The starting design is a 94-residue minibinder with three helices and a loop at its N-terminus, modelled against a largely helical face of a methylase from Lactobacillus delbrueckii. None of the binders here has been made or assayed, so every structure and outcome is a prediction.

Target sequence, possibly one domain of the enzyme: MQVALEGSTSVDNYEDRILLGLSSLYGIELMEDNYRMLRHNLYQTFAVNYLRGLKAKGQPEHGKPKVLKSAKTIIFANMVQGNTLTYKNVHDQPIVFSKWASYKQDGRIWVKRTTQTFESIVEGEQTDNGLVVPEDSQLDLFTDFDPDTHEVKSKDSYLQYKPVQIVDVYKEELVDTNKE

Starting binder: EIRFSYFFIDDDEEYEFYEEVMEEWPKEDRKRYYELMTQIFQIKMEIMELPPDDERVKELKKELKEVLSEFMKLNRKLEKVAERVERRRRRRSR

The predicted pose of the binder on its target:
């Protein structure tokens, strides 16, 4: 463990750790305005603390864009507008959070992003939400009406987030787990 | 106000709404709100850096619960301010 971390800069380690810390914060707001305020204030708090930490390390005060972009991605994934009594979001769908399973590789922190419903967390049920909410019904519909294709793609296609360094989560890269 | 918060708000109307709410919210409450949010963040970071069975994790979770309780009270005040500002802005847009 320590040997892998020796291959990275002190700034890289700091940036990985603050994003990992952010990934552990979850919130639900019912009203749209409260939801907007929560996201904005959380982002502002993260950014102030990030830049303060960089200044303490003798670094430029503006920080790295990808760290700030990844923080925004994490906040959007972890702060949800919804009803805690019904477990539904504003579109009458289950409230879904991202789970950020971290591991160390090549001196950096990597994450495997999966999803889990709020109901399963509260009730202690284990569900396999390792997949992004399927777009199969919409994708299959568009594929079925695509005039340029000779074949309809399999309806069993599932998208998962590609494991990435935590500073790169802003890219939201997906891979199809049903492809051979 | 911090420059980067303006940089990361993509919508001018959302930014104006945010500024109006924060200007109406008492400065003492605003300061405490950010202090608590920072404490929550720092406590979470400490917990994630410790082994799950570390004795400090139990104490940090207790501290987190107390900080969250106070934060939620202040967040409720902010929510009332935001609701008031939204109603006022809707009347102006007519």
């Amino acid at each position: 463990m320590q040997v892998a971390l020796e291959g990275s800069t002190s700034v890289d380690n700091y940036e990985d750790r603050i994003l990992l810390g952010l990934s552990s914060l979850y919130g639900i707001e019912l009203m749209e305005d409260n939801y907007r305020m929560l996201r904005h204030n959380l982002y502002q708090t993260f950014a102030v603390n990030y830049l303060r930490g960089l200044k303490a390390k003798g670094q430029p005060e503006h920080g790295k864009p990808k760290v700030l972009k990844s923080a925004k991605t994490i906040i959007f994934a972890n702060m949800v507008q919804g009803n805690t009594l019904t477990y539904k979001n504003v579109h009458d769908q289950p409230i879904v959070f991202s789970k950020w399973a971290s591991y160390k590789q090549d001196g950096r922190i990597w994450v495997k992003r999966t999803t889990q419903t709020f109901e399963s967390i509260v009730e202690g049920e284990q569900t396999d939400n390792g997949l992004v909410v399927p777009e199969d019904s919409q994708l299959d519909l568009f594929t079925d009406f695509d005039p340029d294709t000779h074949e309809v793609k399999s309806k069993d296609s599932y998208l998962q987030y590609k494991p990435v360094q935590i500073v790169d989560v802003y890219k939201e890269e997906l891979v199809d787990t049903n492809k051979e | 106000e911090i420059r980067f918060s303006y940089f990361f708000i993509d919508d001018d109307e959302e930014y104006e709404f945010y500024e109006e709410v924060m200007e109406e919210w008492p400065k003492e409450d605003r300061k405490r709100y950010y202090e608590l949010m920072t404490q929550i963040f720092q406590i979470k970071m400490e917990i994630m850096e410790l082994p799950p069975d570390d004795e400090r994790v139990k104490e940090l979770k207790k501290e987190l619960k107390e900080v969250l309780s106070e934060f939620m009270k202040l967040n409720r005040k902010l929510e009332k301010v935001a609701e008031r500002v939204e109603r006022r802005r809707r009347r102006r847009s007519r």

The binder's first helix lays Y18, V21 and M22 against target M37, while the loop before it reaches target H40 and Y43. The second helix sets F41 among target I18, G21, L22 and F46, and its E49 forms a salt bridge with target R17. The third helix passes the target's acidic E29 and D33. Each step below is compared with the best design so far, called the reference.

The paired F4A and F17W change is predicted to help binding greatly. In the binder's loop, F4 only grazes target L51, and alanine makes no lasting contact. On the first helix, F17 rests against target D33 alone, whereas tryptophan also covers target R36 and M37. Its larger ring system suits those long side chains and is the likelier source of the gain, though neither swap is tried alone. Both enter the reference.

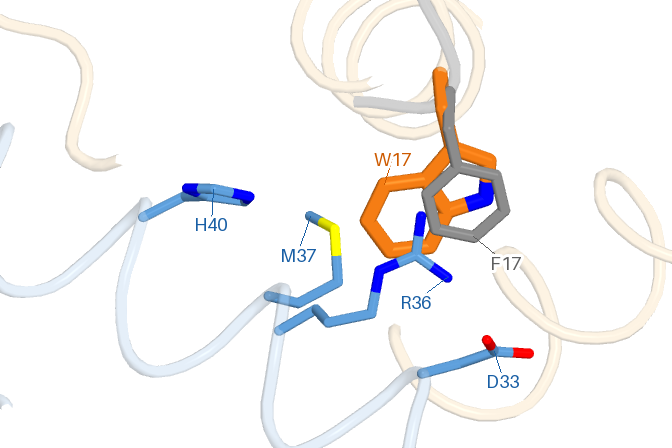
F17W, with the old side chain in gray, the new one in orange, and target D33, R36, M37 and H40 in blue. Dashes in these pictures mark polar contacts in a single prediction; the description keeps to bonds found in a majority of the models.

If Y6V and E14N go ahead, the reference is expected to remain by far the better binder. Loop position 6 only brushes the target with either side chain. Binder E14, on the first helix, forms a salt bridge with target R36 and a hydrogen bond with target H40, and the shorter, uncharged asparagine holds neither. The binder also shifts, and its Y18 and V21 come off target M37. Losing the glutamate's polar anchor is a plausible cause, and the pair is dropped.

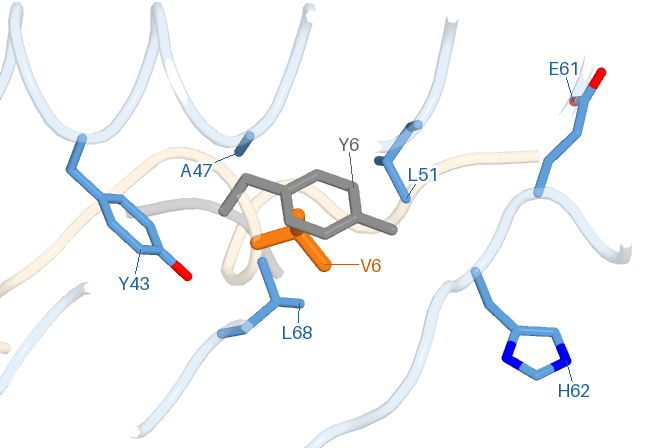
Y6V, shown with target Y43, A47, L51, E61, H62 and L68.

The variant with T38S and K44W, modelled against the target, shows a large loss in affinity. Both sites are on the second helix. Serine keeps threonine's hydrogen bond to target N49, and tryptophan lies against target S24 and L25 as lysine does. Farther away, binder Y18 stops packing against target N41 and binder N75 loses its hydrogen bond to target E29. The local contacts do not explain so large a drop, and neither swap is kept.

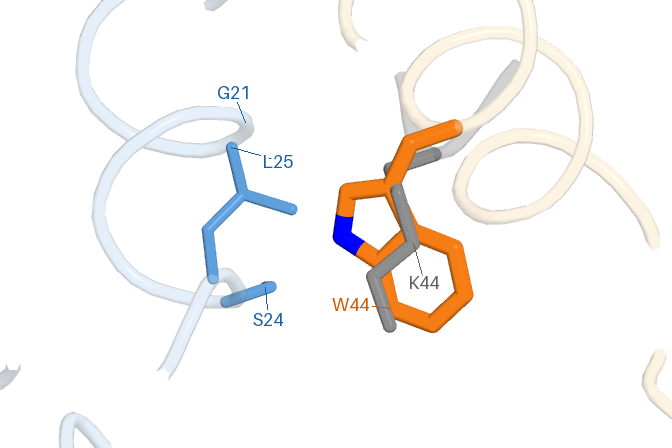
K44W beside target G21, S24 and L25.

For the E14L and E49D variant, predicted binding deteriorates sharply. Aspartate at binder position 49 preserves the salt bridge to target R17. Leucine at 14 can lean on target R36, but it cannot pair with that charge or hydrogen-bond to target H40. The binder shifts again, and its W17 loses touch with target R36. This suggests that hydrophobic contact is a poor substitute for the glutamate's chemistry. The reference stands.

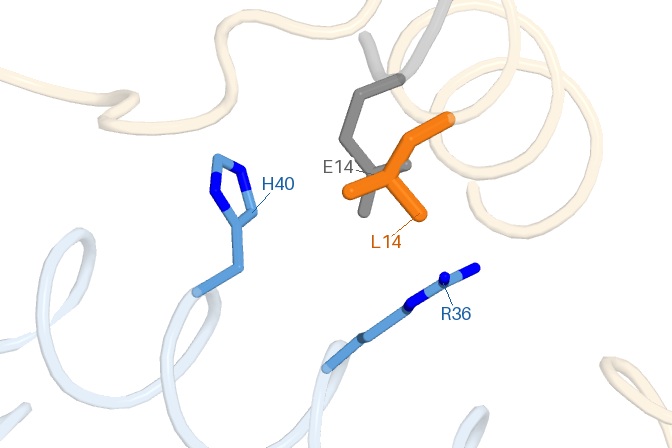
E14L with target R36 and H40.

The Y18L change, made alone, hurts computed binding badly. From the first helix, the tyrosine lies across target M37, H40 and N41 and hydrogen-bonds to that asparagine. Leucine reaches only target H40, and neighbouring binder E14 loses its own hold on the histidine. The site appears to need more reach or polarity than leucine offers, so tyrosine stays.

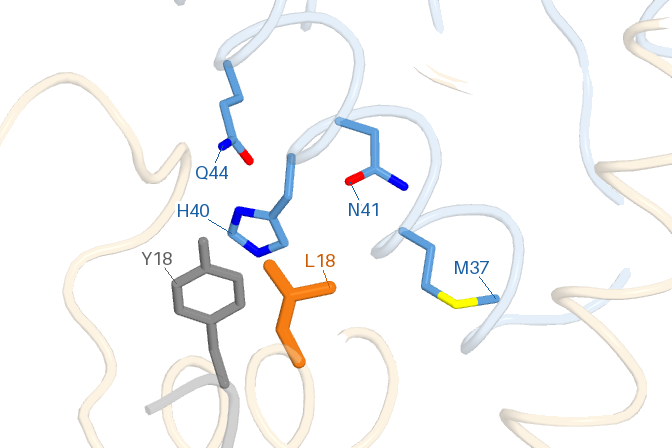
Y18L among target M37, H40, N41 and Q44.

With M48L in place, the reference is predicted to be outperformed. This methionine, late in the second helix, touches target L20 and G21, while leucine touches only L20. Elsewhere, binder W25 meets target M37 and binder L78 leaves it. The contacts offer no clear explanation, although a less flexible hydrophobic side chain may cost less to settle against the target's leucine. M48L is carried forward.

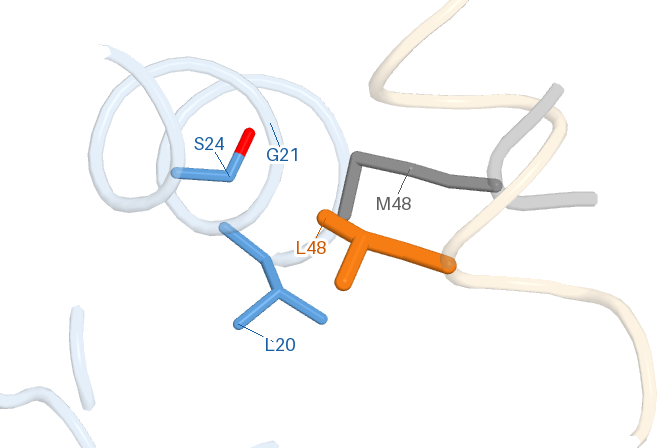
M48L near target L20, G21 and S24.

Modelled against the target, the Y34F and A82I variant gains affinity. On the second helix, phenylalanine gives up tyrosine's hydrogen bond to target N41 but keeps its ring against target N41 and Q44. Binder Y33 now hydrogen-bonds to target N41, and binder Y18 to target Q44. On the third helix, the small A82 hardly reaches target D33, N34 and M37, whereas isoleucine sits against them. Filling that gap plausibly helps, but the two contributions cannot be separated. Both swaps join the reference.

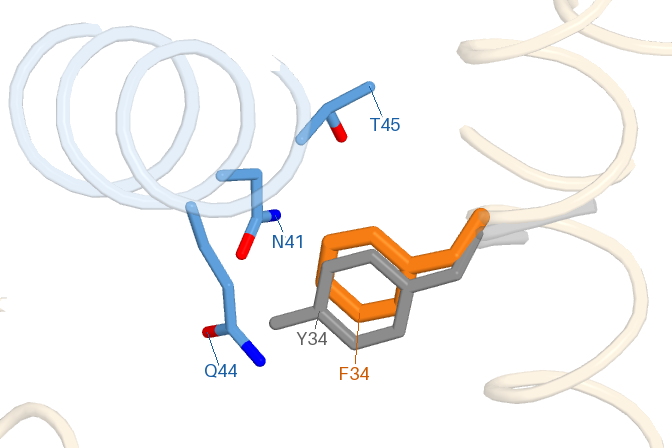
Y34F with target N41, Q44 and T45.

With E49L and L78W, binding is expected to deteriorate. Leucine still touches target R17 but gives up the glutamate's salt bridge. On the third helix, tryptophan makes firmer contact with target M37 than L78 does, yet binder W25, F41 and I82 lose contact with target N41, F46 and N34, respectively. Either the missing charge or disturbance from the bulky ring could be responsible, and the pair is set aside.

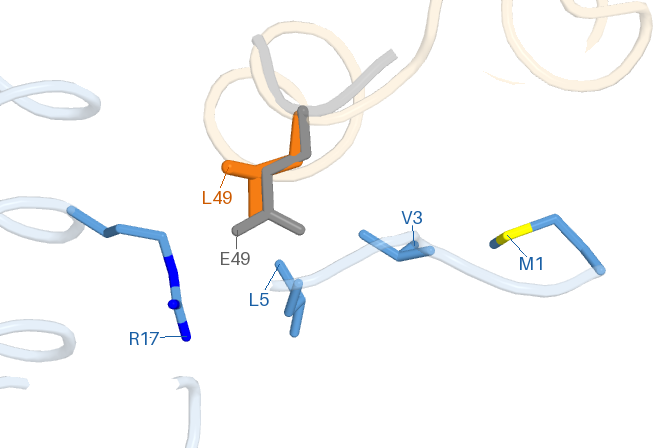
E49L with target M1, V3, L5 and R17.

The E86Q change is neutral for predicted binding. On the third helix, E86 sits against target D33, bringing like charges together. Glutamine removes that repulsion but also most of the contact. The effects may cancel, or both may be small, and the reference keeps its glutamate.

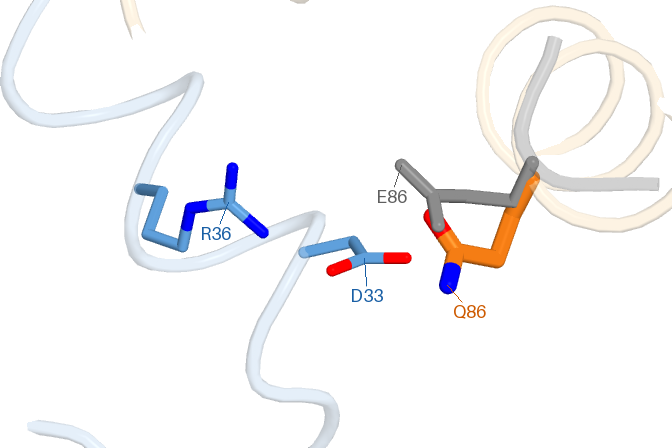
E86Q near target D33 and R36.

If E14D and Y18F go in, the reference stays the better binder in the prediction. Both swaps trim first-helix side chains. Aspartate retains the salt bridge to target R36 but no longer reaches target H40. Phenylalanine still covers target M37 and H40, but without a hydroxyl it loses the hydrogen bonds to target N41 and Q44. Keeping just the charge and the ring seems insufficient, though the cost cannot be assigned to one swap. Neither is kept.

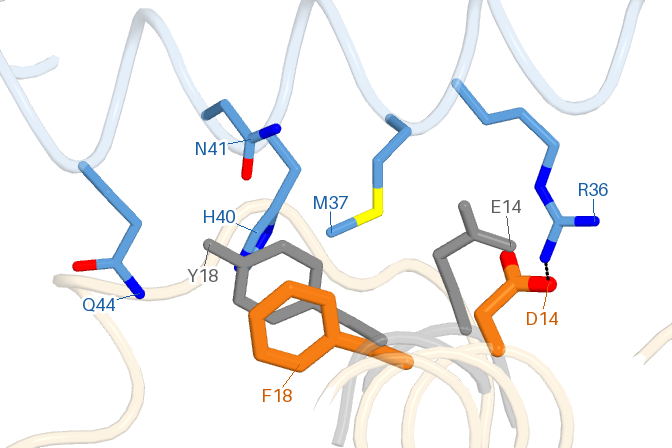
Y18F and E14D with target R36, M37, H40, N41 and Q44.

The M72L variant shows essentially no change in computed affinity. Neither methionine nor leucine at this third-helix site makes a sustained contact with the target, which fits the result. Binder Y18 loses its hydrogen bond to target Q44 at no apparent cost. The reference is unchanged.

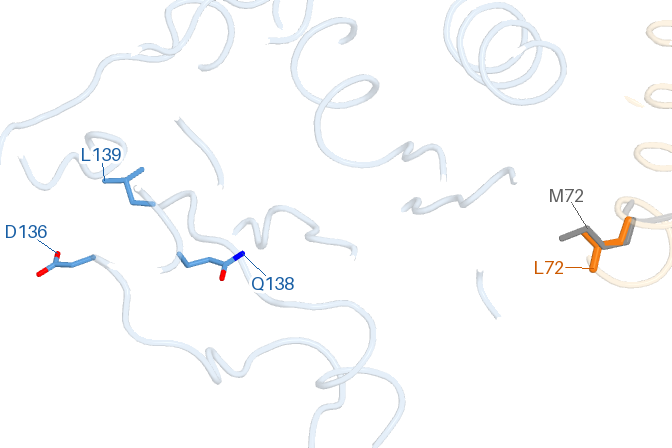
M72L, shown with target D136, Q138 and L139.

For Y33Q, modelled binding weakens. The second-helix tyrosine both hydrogen-bonds to target N41 and presses against it, while glutamine keeps only the bond. Next door, binder F34 leaves target N41 and picks up target T45, V48 and R52. The ring at 33 therefore seems to matter for its own packing and perhaps for positioning its neighbour. Tyrosine stays.

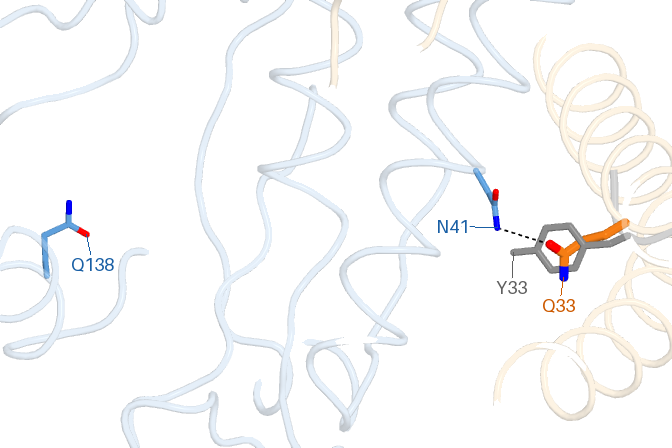
Y33Q with target N41 and Q138.

Together, Y18W and M72W are predicted to be neutral for binding. Binder position 72 still has no lasting contact. Tryptophan at 18 covers target M37 and H40 and keeps the hydrogen bond to target N41, while the bond to target Q44 becomes a packing contact. Set beside leucine and phenylalanine, this suggests that the site favors an aromatic side chain able to donate a hydrogen bond. With no gain, the pair is not adopted.

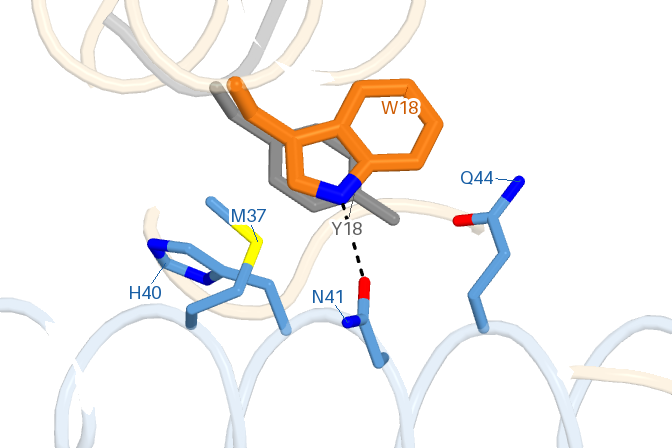
Y18W among target M37, H40, N41 and Q44.

A binder carrying F7G is expected to match the reference. The loop phenylalanine rests on target Y43, and glycine, having no side chain, leaves only a glancing contact. That packing apparently contributes little, and the reference carries on with F7.

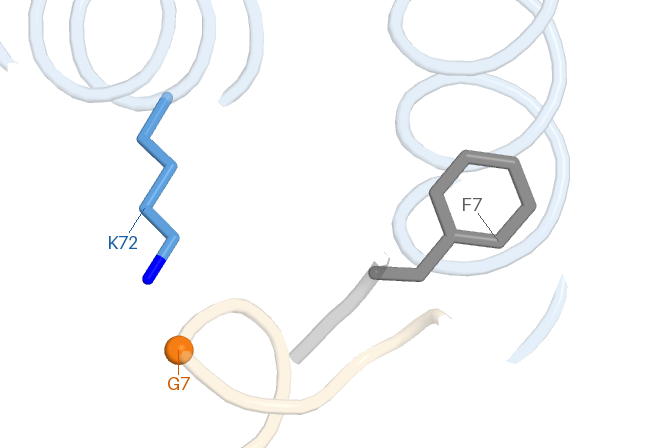
F7G near target K72, with the old binder overlaid on the new pose.

The Y6K and M45I variant comes out with about the same predicted affinity. Lysine loses the loop tyrosine's contact with target L51, while isoleucine on the second helix takes over methionine's hydrophobic contact with target I18. The backbone of binder A4 and S5 gains hydrogen bonds to target Q44, and some other contacts lapse, including the bond from binder N75 to target E29. These trades seem to be minor or to balance, and neither swap is kept.

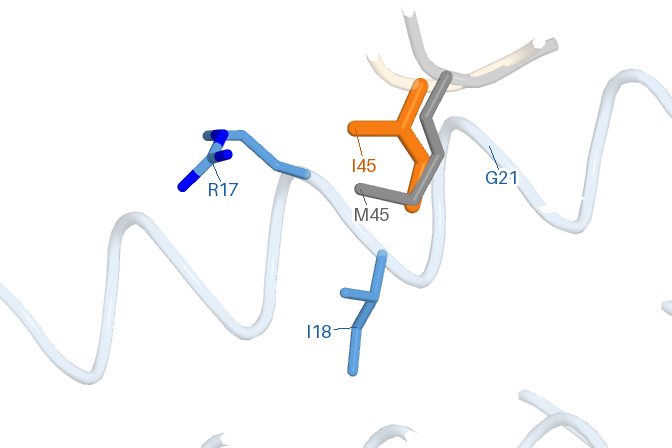
M45I beside target R17, I18 and G21.

With I2K and F71L, modelled binding persists about unchanged. Near the binder's N-terminus, I2 only skims target V48 and R52, and lysine finds no steady partner. Position 71 on the third helix does not engage the target with either side chain. Little interface appears to be at stake, and the reference holds.

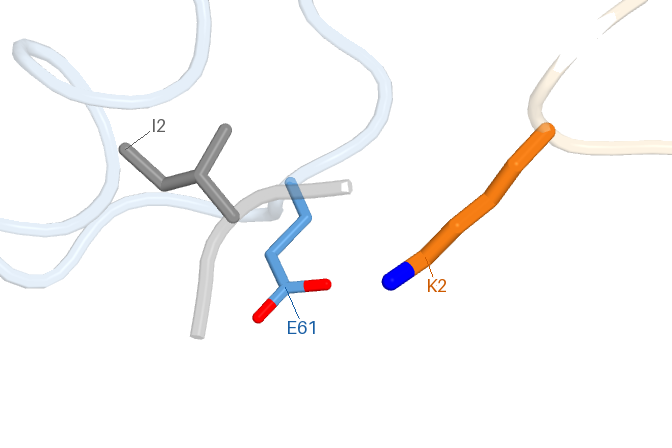
I2K near target E61, with the old binder overlaid on the new pose.

Y6K on its own is neutral for computed binding. The loop again gives up its contact with target L51, and the swap is not adopted. This tolerance hints that E14N caused the earlier loss when paired with Y6V, although valine itself is never tried alone.

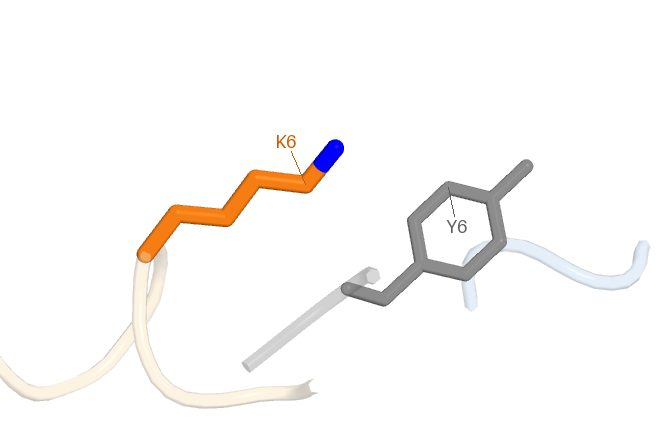
Y6K, with the old binder overlaid on the new pose and no target residue near enough to draw.

The best design overall carries F4A, F17W, Y34F, M48L and A82I. It is predicted to bind far better than the start, and its interface is modelled with confidence.

Final binder: EIRASYFFIDDDEEYEWYEEVMEEWPKEDRKRYFELMTQIFQIKMEILELPPDDERVKELKKELKEVLSEFMKLNRKLEKVIERVERRRRRRSR

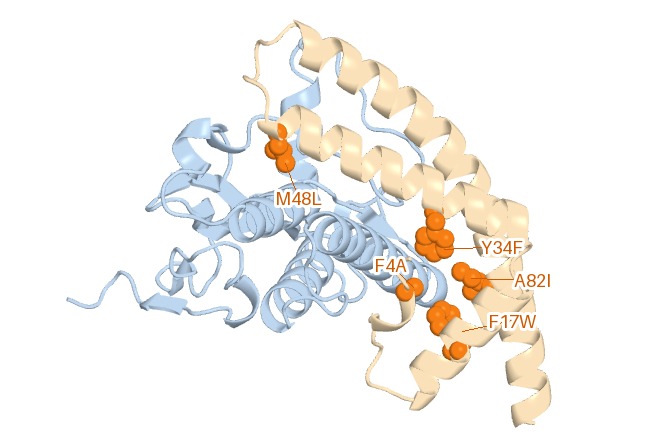
The whole final complex, with the target in pale blue, the binder in pale orange and the side chains that differ from the start as orange spheres.

The predictions favor a binder that covers the target helix from D33 to Q44 with large side chains and well-placed polar groups. On the binder, that means glutamate at 14 to reach both target R36 and H40, tyrosine or tryptophan at 18 to pack and hydrogen-bond, and tyrosine at 33 against target N41. Binder W17, F34 and I82 complete this patch, each having arrived as part of a favorable pair. Farther along the second helix, the favored design has leucine at 48 against target L20, an acid at 49 facing target R17, and F41, never varied here, in a hydrophobic pocket.

The predictions argue against shortening or neutralizing binder E14, putting a side chain that cannot hydrogen-bond at 18, or removing the ring at 33. They also disfavor T38S with K44W, and E49L with L78W. Binder positions 2, 6, 7, 45, 71, 72 and 86 tolerate the swaps tried, but show no predicted gain from them.